# A nanobody against a Cro/CI family regulator, mutation by mutation

Let's begin with the surface our nanobody covers. It is a mostly helical patch on a Cro/CI family transcriptional regulator from Enterobacterales, offering aromatic rings, small hydrophobic side chains, exposed backbone and some positive charge.

Here is the target: MLKKTVINYFGGTVATAKVLNVSKSTVSLWEEVIPWKYALLIEKLTQKKLMLDVNLYQNKTIRTLKNNSI

And here is the starting nanobody: EVQLVESGGGVVQPGGSLRLSCVASRIDLSTRPVAWYRQTPGNQRDWLATILPTGATFYADSVKGRFTVSRDNAKNTVYLQMNSLRPEDTALYYCRDNIYGYWGQGTLVTVSS

Predicted complex (target, then binder):
Amino acid sequence: MLKKTVINYFGGTVATAKVLNVSKSTVSLWEEVIPWKYALLIEKLTQKKLMLDVNLYQNKTIRTLKNNSI
Amino acid sequence: EVQLVESGGGVVQPGGSLRLSCVASRIDLSTRPVAWYRQTPGNQRDWLATILPTGATFYADSVKGRFTVSRDNAKNTVYLQMNSLRPEDTALYYCRDNIYGYWGQGTLVTVSS
């Protein structure tokens, strides 16, 4: 589950922190892929409107380039 | 084209109340998270409240207990009820569809004695 997707869905870093009952800095310190435990909580809380993607937790670096010039 | 239109802004005295409306075209607000923001000159937009498709609501500490977000699905409208208004609530208020990221043009609220 990508940090950017979660933050946009709830309406910002502060909004996401309020939804999860954590500090703003907890959310700010997330890397590109959010910790697994929060991904599970968000999937349940959103009734699967945001879904866990297990491949994000098994894949190597996202810096692998693909031809996205479509 | 998708459009969001805010309305209900105006001039009120401190302690007064206003209800803002956010009406959407071509998208169903009941199926997506909708949030309210405000912006003062020279500052970034501040998040105020979010309503989820489930009906769950969340608020910034600065407005909790004074502002209430709600939805009327029959009218495809999200509301922001603002009570106990203060001069520091003076801002341009925006609604946002958090799936596609569409913004309204904003409605001005001025709280002044």

All structures and outcomes here are model predictions, so experiments might tell another story. Numbering runs sequentially along each chain, without an antibody scheme, and mutations are always in the binder.

At the start, binder Pro33 in CDR1 and Asn98 and Ile99 in CDR3 gather around target Tyr9, while CDR2 covers target Phe10, Val19 and Gln47. The binder's framework takes part too: Tyr37 hydrogen-bonds to the backbone of target Gly11, Trp47 lies against target Val14, Ala15 and Lys18, and Asp61 forms a salt bridge with that lysine.

## 1. Thr50His + Phe58Met + Arg96Val

In the binder, Thr50 hydrogen-bonds to the backbone of target Phe10, Phe58 rests on target Val19, and Arg96 grazes target Asn8. The variant ranks far lower than the start, which we keep. No reliable binding pose emerges, perhaps because histidine is too bulky so near the target backbone.

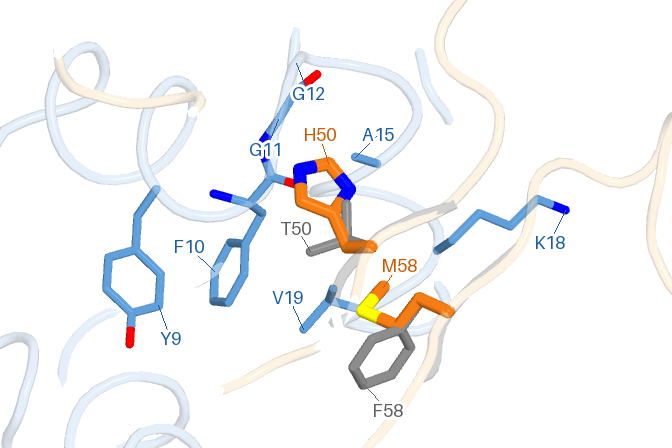
Phe58Met and Thr50His are overlaid on the earlier pose near target Phe10 and Val19, with old side chains gray, new ones orange and target residues blue. Throughout, dashed lines are the polar contacts of just the one model drawn; only those that persist from model to model count as bonds in the text.

## 2. Thr50Arg + Leu52Ala

Both original residues engage target Phe10, the threonine by hydrogen bonding and the leucine by packing. Replacing them is predicted to destabilize the complex severely, and the pose becomes uncertain. Arginine may not fit, while alanine probably leaves the ring poorly covered.

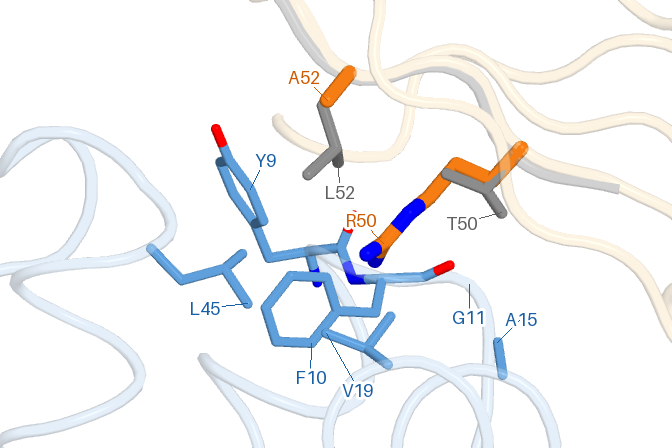
Thr50Arg and Leu52Ala are overlaid on the earlier pose around target Phe10.

## 3. Leu52Asp + Pro53Val

Next to binder Leu52, which covers target Phe10, Pro53 just brushes target Tyr9. This variant is far inferior by the score and cannot be placed confidently. Burying a charge against an aromatic ring is a plausible cost.

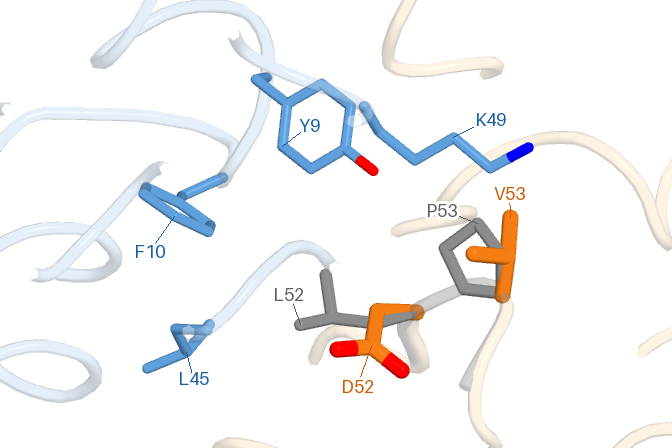
Leu52Asp and Pro53Val appear on the earlier pose beside target Tyr9 and Phe10.

## 4. Thr54Ile + Tyr59Asp + Asn98Tyr

Binder Thr54 meets target Gln47, Tyr59 skims target Lys18, and Asn98 lies against target Tyr9, hydrogen-bonding to its backbone. Together the mutations are predicted to impair binding greatly. There is no dependable pose to inspect, though losing the asparagine's bond could contribute.

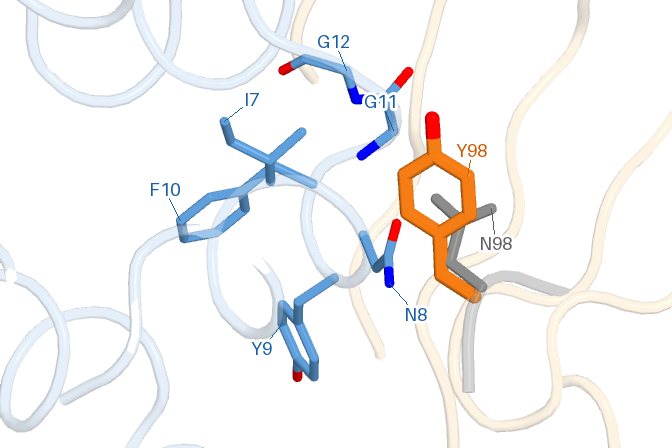
Asn98Tyr is overlaid on the earlier pose near target Asn8 and Tyr9.

## 5. Pro33Leu + Pro53Ala

Both binder prolines touch target Tyr9, Pro33 firmly and Pro53 faintly. The variant ranks lower than the start.

Leu33 reaches target Tyr9 and Phe10, Ala53 makes no lasting contact, and binder Arg96 and Asn98 gain hydrogen bonds to target Asn8 and Tyr9. But binder Thr50 and Asn98 lose their bonds to the target backbone, and Leu52 leaves target Phe10. The original contacts seem to be worth more.

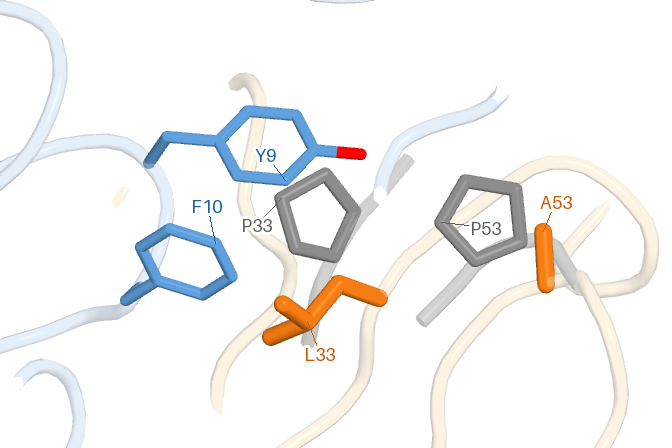
Pro33Leu and Pro53Ala are shown with target Tyr9 and Phe10.

## 6. Pro53Gln + Phe58Tyr

Within CDR2, Pro53 hardly reaches target Tyr9, while Phe58 sits on target Val19. This pair of mutations is predicted to stabilize the complex, and both carry forward in the best design so far.

Gln53 now hydrogen-bonds to target Tyr9 and the backbone of target Thr46, and leans on target Lys49. Tyr58 keeps the valine contact, and binder Arg96 and the Asn98 backbone gain hydrogen bonds to target Asn8. Glutamine's reach and polar tip offer the likeliest explanation, although neither mutation is tested alone.

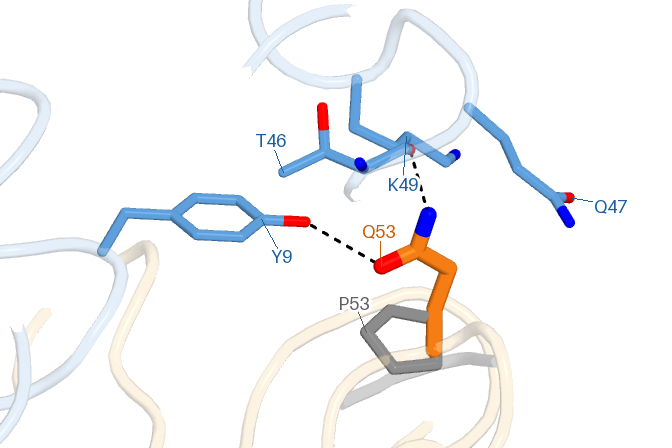
Pro53Gln is shown among target Tyr9, Thr46, Gln47 and Lys49.

## 7. Tyr58Asp + Tyr59Phe + Ile99Lys

Binder Tyr58 covers target Val19, Tyr59 grazes target Lys18, and Ile99 presses on target Tyr9. Against the best design so far, the variant ranks far lower.

The nanobody docks differently. Asp58 hydrogen-bonds to the backbone of target Thr13 and Val14 and forms a salt bridge with target Lys24, while Phe59 and Lys99 find no steady partner. New polar contacts apparently cannot repay the lost hydrophobic packing.

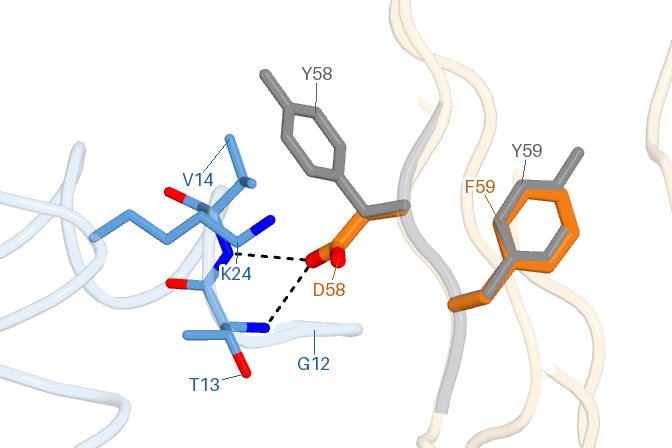
Tyr58Asp and Tyr59Phe appear near target Thr13, Val14 and Lys24, with the old binder overlaid on the new pose.

## 8. Thr50Trp + Leu52Met + Gln53Thr

Binder Thr50 and Leu52 hold target Phe10, and Gln53 links target Tyr9, Thr46 and Lys49. Changing all three is predicted to impair binding severely, leaving no trustworthy pose. Tryptophan may crowd the site, and threonine probably lacks glutamine's reach.

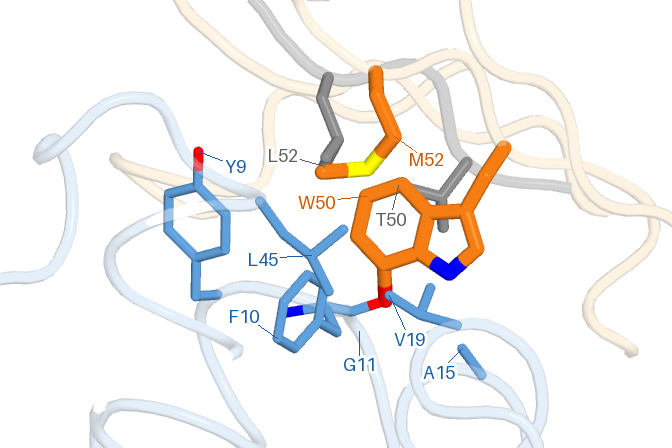
Thr50Trp and Leu52Met are shown near target Phe10, Val19 and Leu45.

## 9. Leu52Phe + Gln53Leu + Ile99Val

Here binder Leu52 contacts target Phe10, while Gln53 and Ile99 both engage target Tyr9. By the score, the result is much inferior, and its placement is unresolved. One possible reason is that leucine cannot supply glutamine's side-chain hydrogen bonds.

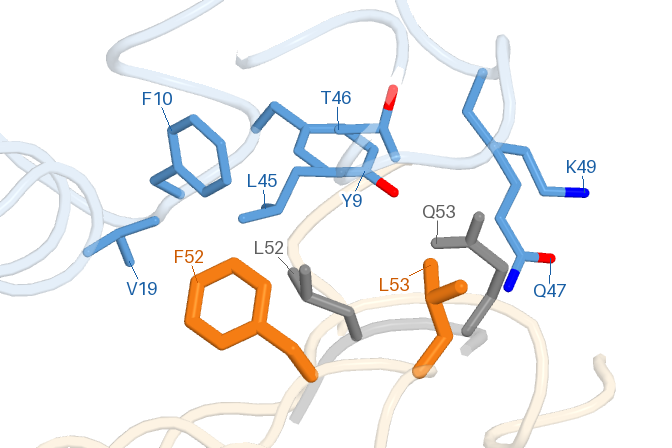
Gln53Leu and Leu52Phe appear with target Tyr9, Phe10 and Thr46.

## 10. Pro33Ser + Gln53Ser + Tyr58Phe

Binder Pro33 and Gln53 share target Tyr9, and Tyr58 lies on target Val19. The mutations are predicted to destabilize the complex greatly, with no clear pose. Phenylalanine already fits position 58 in the starting design, so suspicion falls on the two small serines.

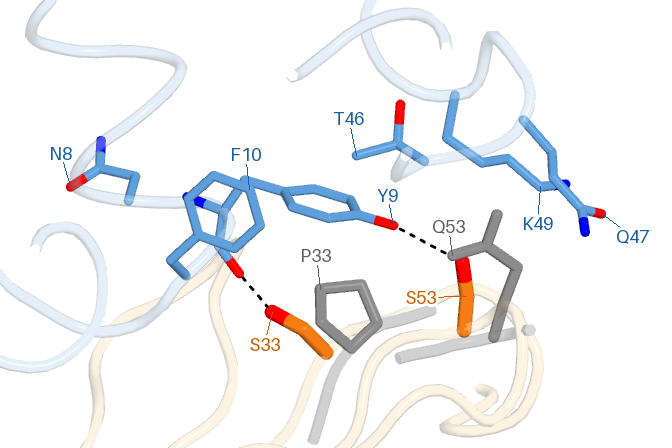
Gln53Ser and Pro33Ser are shown around target Tyr9 and Thr46.

## 11. Thr31Gln + Thr50Phe + Tyr58Trp

In CDR1, Thr31 brushes target Lys49; in CDR2, Thr50 bonds to the target Phe10 backbone and Tyr58 meets target Val19. This combination ranks far lower and yields no convincing pose. All three side chains grow, so crowding is a reasonable guess.

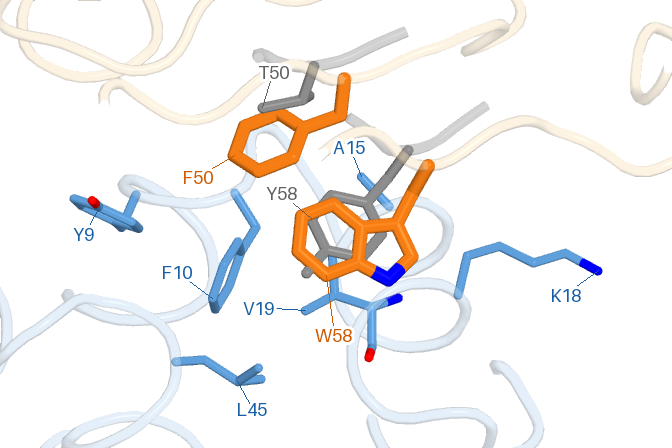
Tyr58Trp and Thr50Phe appear beside target Phe10, Lys18 and Val19.

## 12. Asp28Thr + Thr31Pro

We move to the rim, where binder Asp28 has no lasting contact and Thr31 only skims target Lys49. The variant is inferior by the score. Thr28 and Pro31 show the same contact pattern, so the contacts don't explain the result.

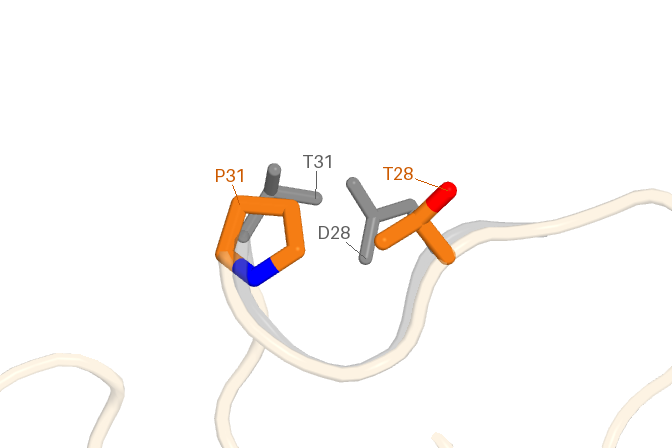
Thr31Pro and Asp28Thr are shown with no target residue close enough to draw.

## 13. Asp28Thr + Thr31Pro + Tyr100Asp

Take the same CDR1 pair and also mutate CDR3's Tyr100, which has no steady target contact. This variant is predicted to improve binding and becomes the best design so far, with all three mutations retained.

Comparison with variant 12 points to Tyr100Asp, at least in this background. Yet Asp100 has no steady target contact either. An effect on loop shape or long-range electrostatics is possible, but speculative.

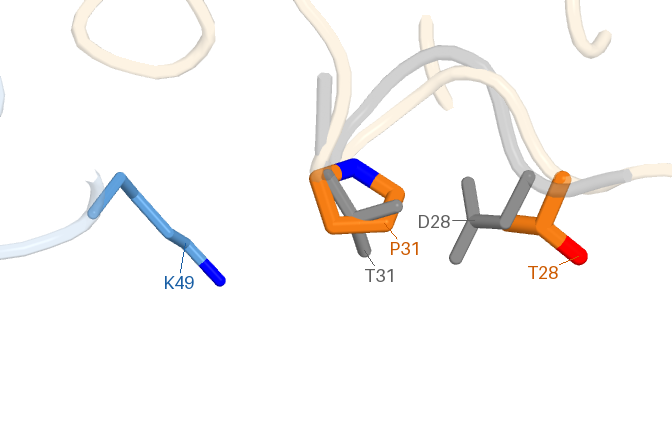
Thr31Pro and Asp28Thr are shown with target Lys49.

## 14. Thr50Lys + Arg96Tyr

Binder Thr50 now nestles against target Phe10 as well as bonding to its backbone, and Arg96 hydrogen-bonds to target Asn8. The variant ranks far below the best design so far. Its pose is uncertain, plausibly because both polar anchors are disturbed.

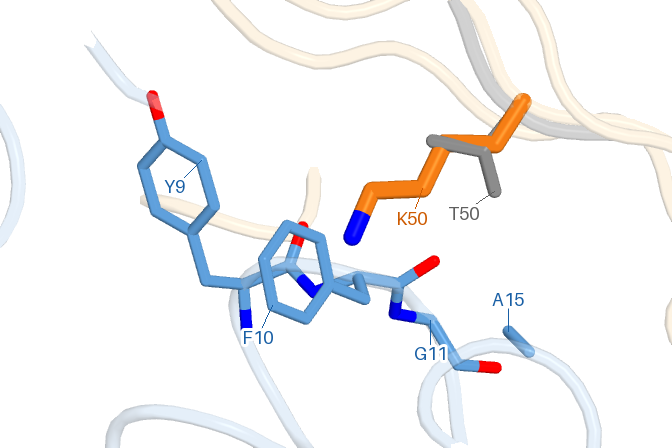
Thr50Lys is overlaid on the earlier pose near target Phe10 and Gly11.

## 15. Gln53Ser + Tyr58Phe + Asp100Leu

Binder Gln53 bridges target Tyr9, Thr46 and Lys49, Tyr58 covers target Val19, and Asp100 has no regular target partner. These mutations are predicted to impair binding sharply.

Phe58 keeps the valine contact and Leu100 stays unengaged, but Ser53 merely grazes target Tyr9 and Lys49. Serine looks too short to make the hydrogen bonds, though losing Asp100 may also matter.

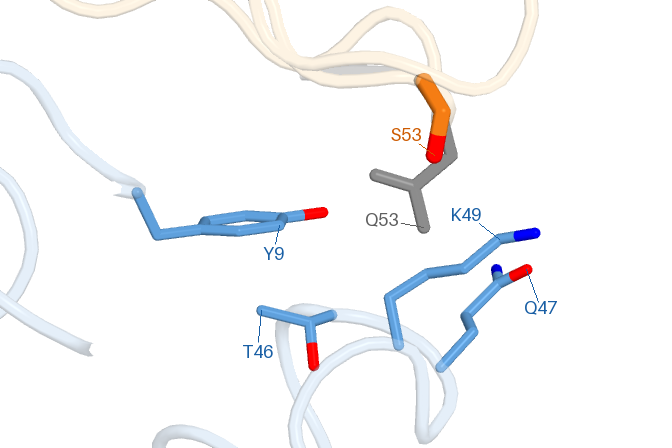
Gln53Ser appears among target Tyr9, Thr46, Gln47 and Lys49.

## 16. Pro33Ser + Gln53Ser

Binder Pro33 rests against target Tyr9, while Gln53 hydrogen-bonds to it and to the target Thr46 backbone. With two serines, the design is far inferior by the score and lacks a reliable pose. Binder Tyr58 is unchanged, which supports our suspicion from variant 10 without separating the serines.

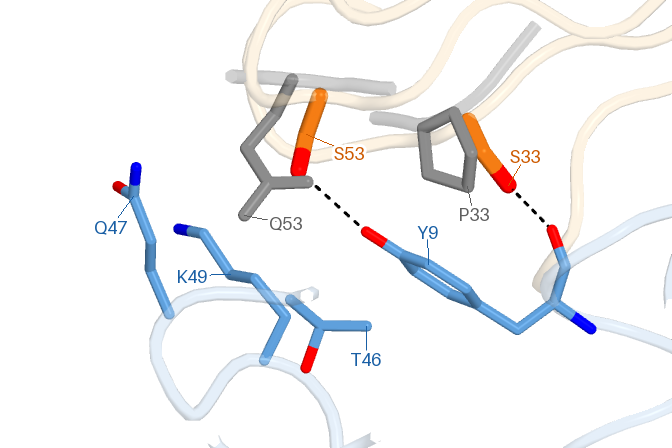
Gln53Ser and Pro33Ser are drawn with target Tyr9, Thr46 and Lys49.

## 17. Pro33Trp + Thr50Trp + Asn98Ser

Binder Pro33 and Asn98 contact target Tyr9, and Thr50 holds target Phe10. The changes are predicted to destabilize the complex heavily, and no placement is convincing. Two tryptophans may be more than this close-fitting region can accommodate.

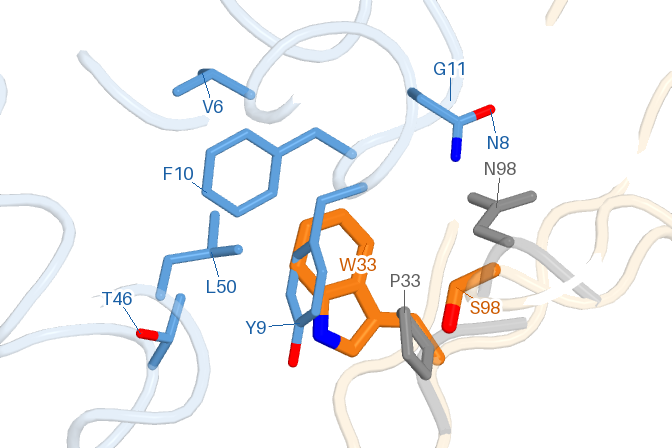
Asn98Ser and Pro33Trp are overlaid on the earlier pose near target Asn8, Tyr9 and Phe10.

## 18. Tyr58Val + Ile99Ser

Binder Tyr58 and Ile99 lie against target Val19 and Tyr9, respectively. The variant ranks much lower. Val58 still meets target Val19 and adds target Lys18, whereas Ser99 loses steady contact. Uncovering the target tyrosine is a likely cost, though removing the ring at 58 may contribute.

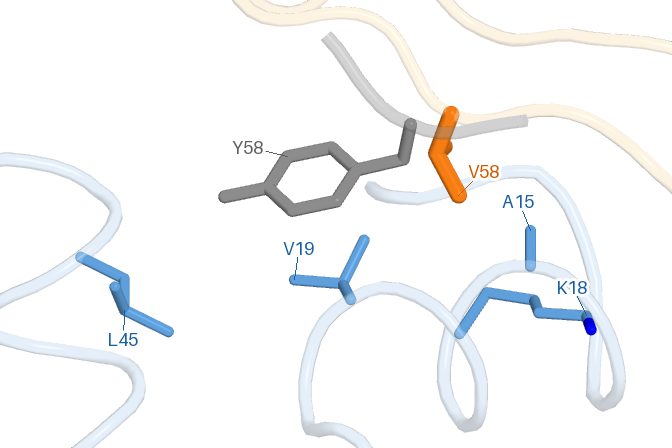
Tyr58Val is shown beside target Lys18 and Val19.

## 19. Leu52Phe + Arg96Tyr

Binder Leu52 sits on target Phe10, and Arg96 hydrogen-bonds to target Asn8. Aromatic rings at both positions are predicted to impair binding greatly. Without a dependable pose, we can only suspect crowding and a lost hydrogen bond.

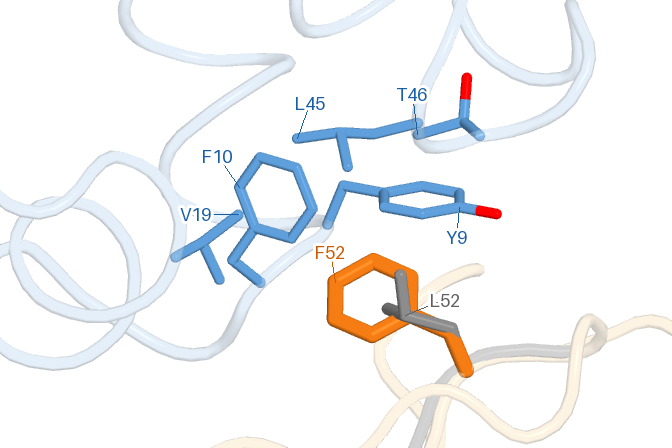
Leu52Phe is overlaid on the earlier pose near target Phe10 and Leu45.

## What this target wants from a binder

The overall best is variant 13, which ranks far higher than the start and carries Asp28Thr + Thr31Pro + Pro53Gln + Phe58Tyr + Tyr100Asp. Its interface is predicted with moderate confidence.

Here is its sequence: EVQLVESGGGVVQPGGSLRLSCVASRITLSPRPVAWYRQTPGNQRDWLATILQTGATYYADSVKGRFTVSRDNAKNTVYLQMNSLRPEDTALYYCRDNIDGYWGQGTLVTVSS

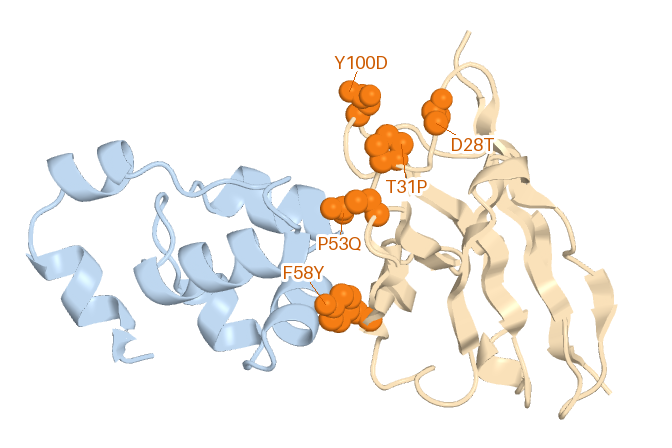
The whole final complex shows the target in pale blue, the binder in pale orange and side chains that differ from the start as orange spheres.

The predictions favor a close fit around target Tyr9 and Phe10. On the binder, that means hydrophobic Pro33, Leu52 and Ile99, with compact, polar Thr50 and Asn98 bonding to the target backbone. They also favor longer polar side chains nearby: Gln53 to reach target Tyr9 and Thr46, and Arg96 for target Asn8.

An aromatic ring at binder position 58 appears to suit target Val19, and binder Asp100 is favored for reasons the contacts don't reveal. Framework Tyr37, Trp47 and Asp61 keep their contacts but are never varied.

The modelled results argue against bulky residues at binder position 50, charges in place of hydrophobic contacts, and serines around target Tyr9. Because the mutations come in groups, these warnings are firmer for the combinations than for any single residue.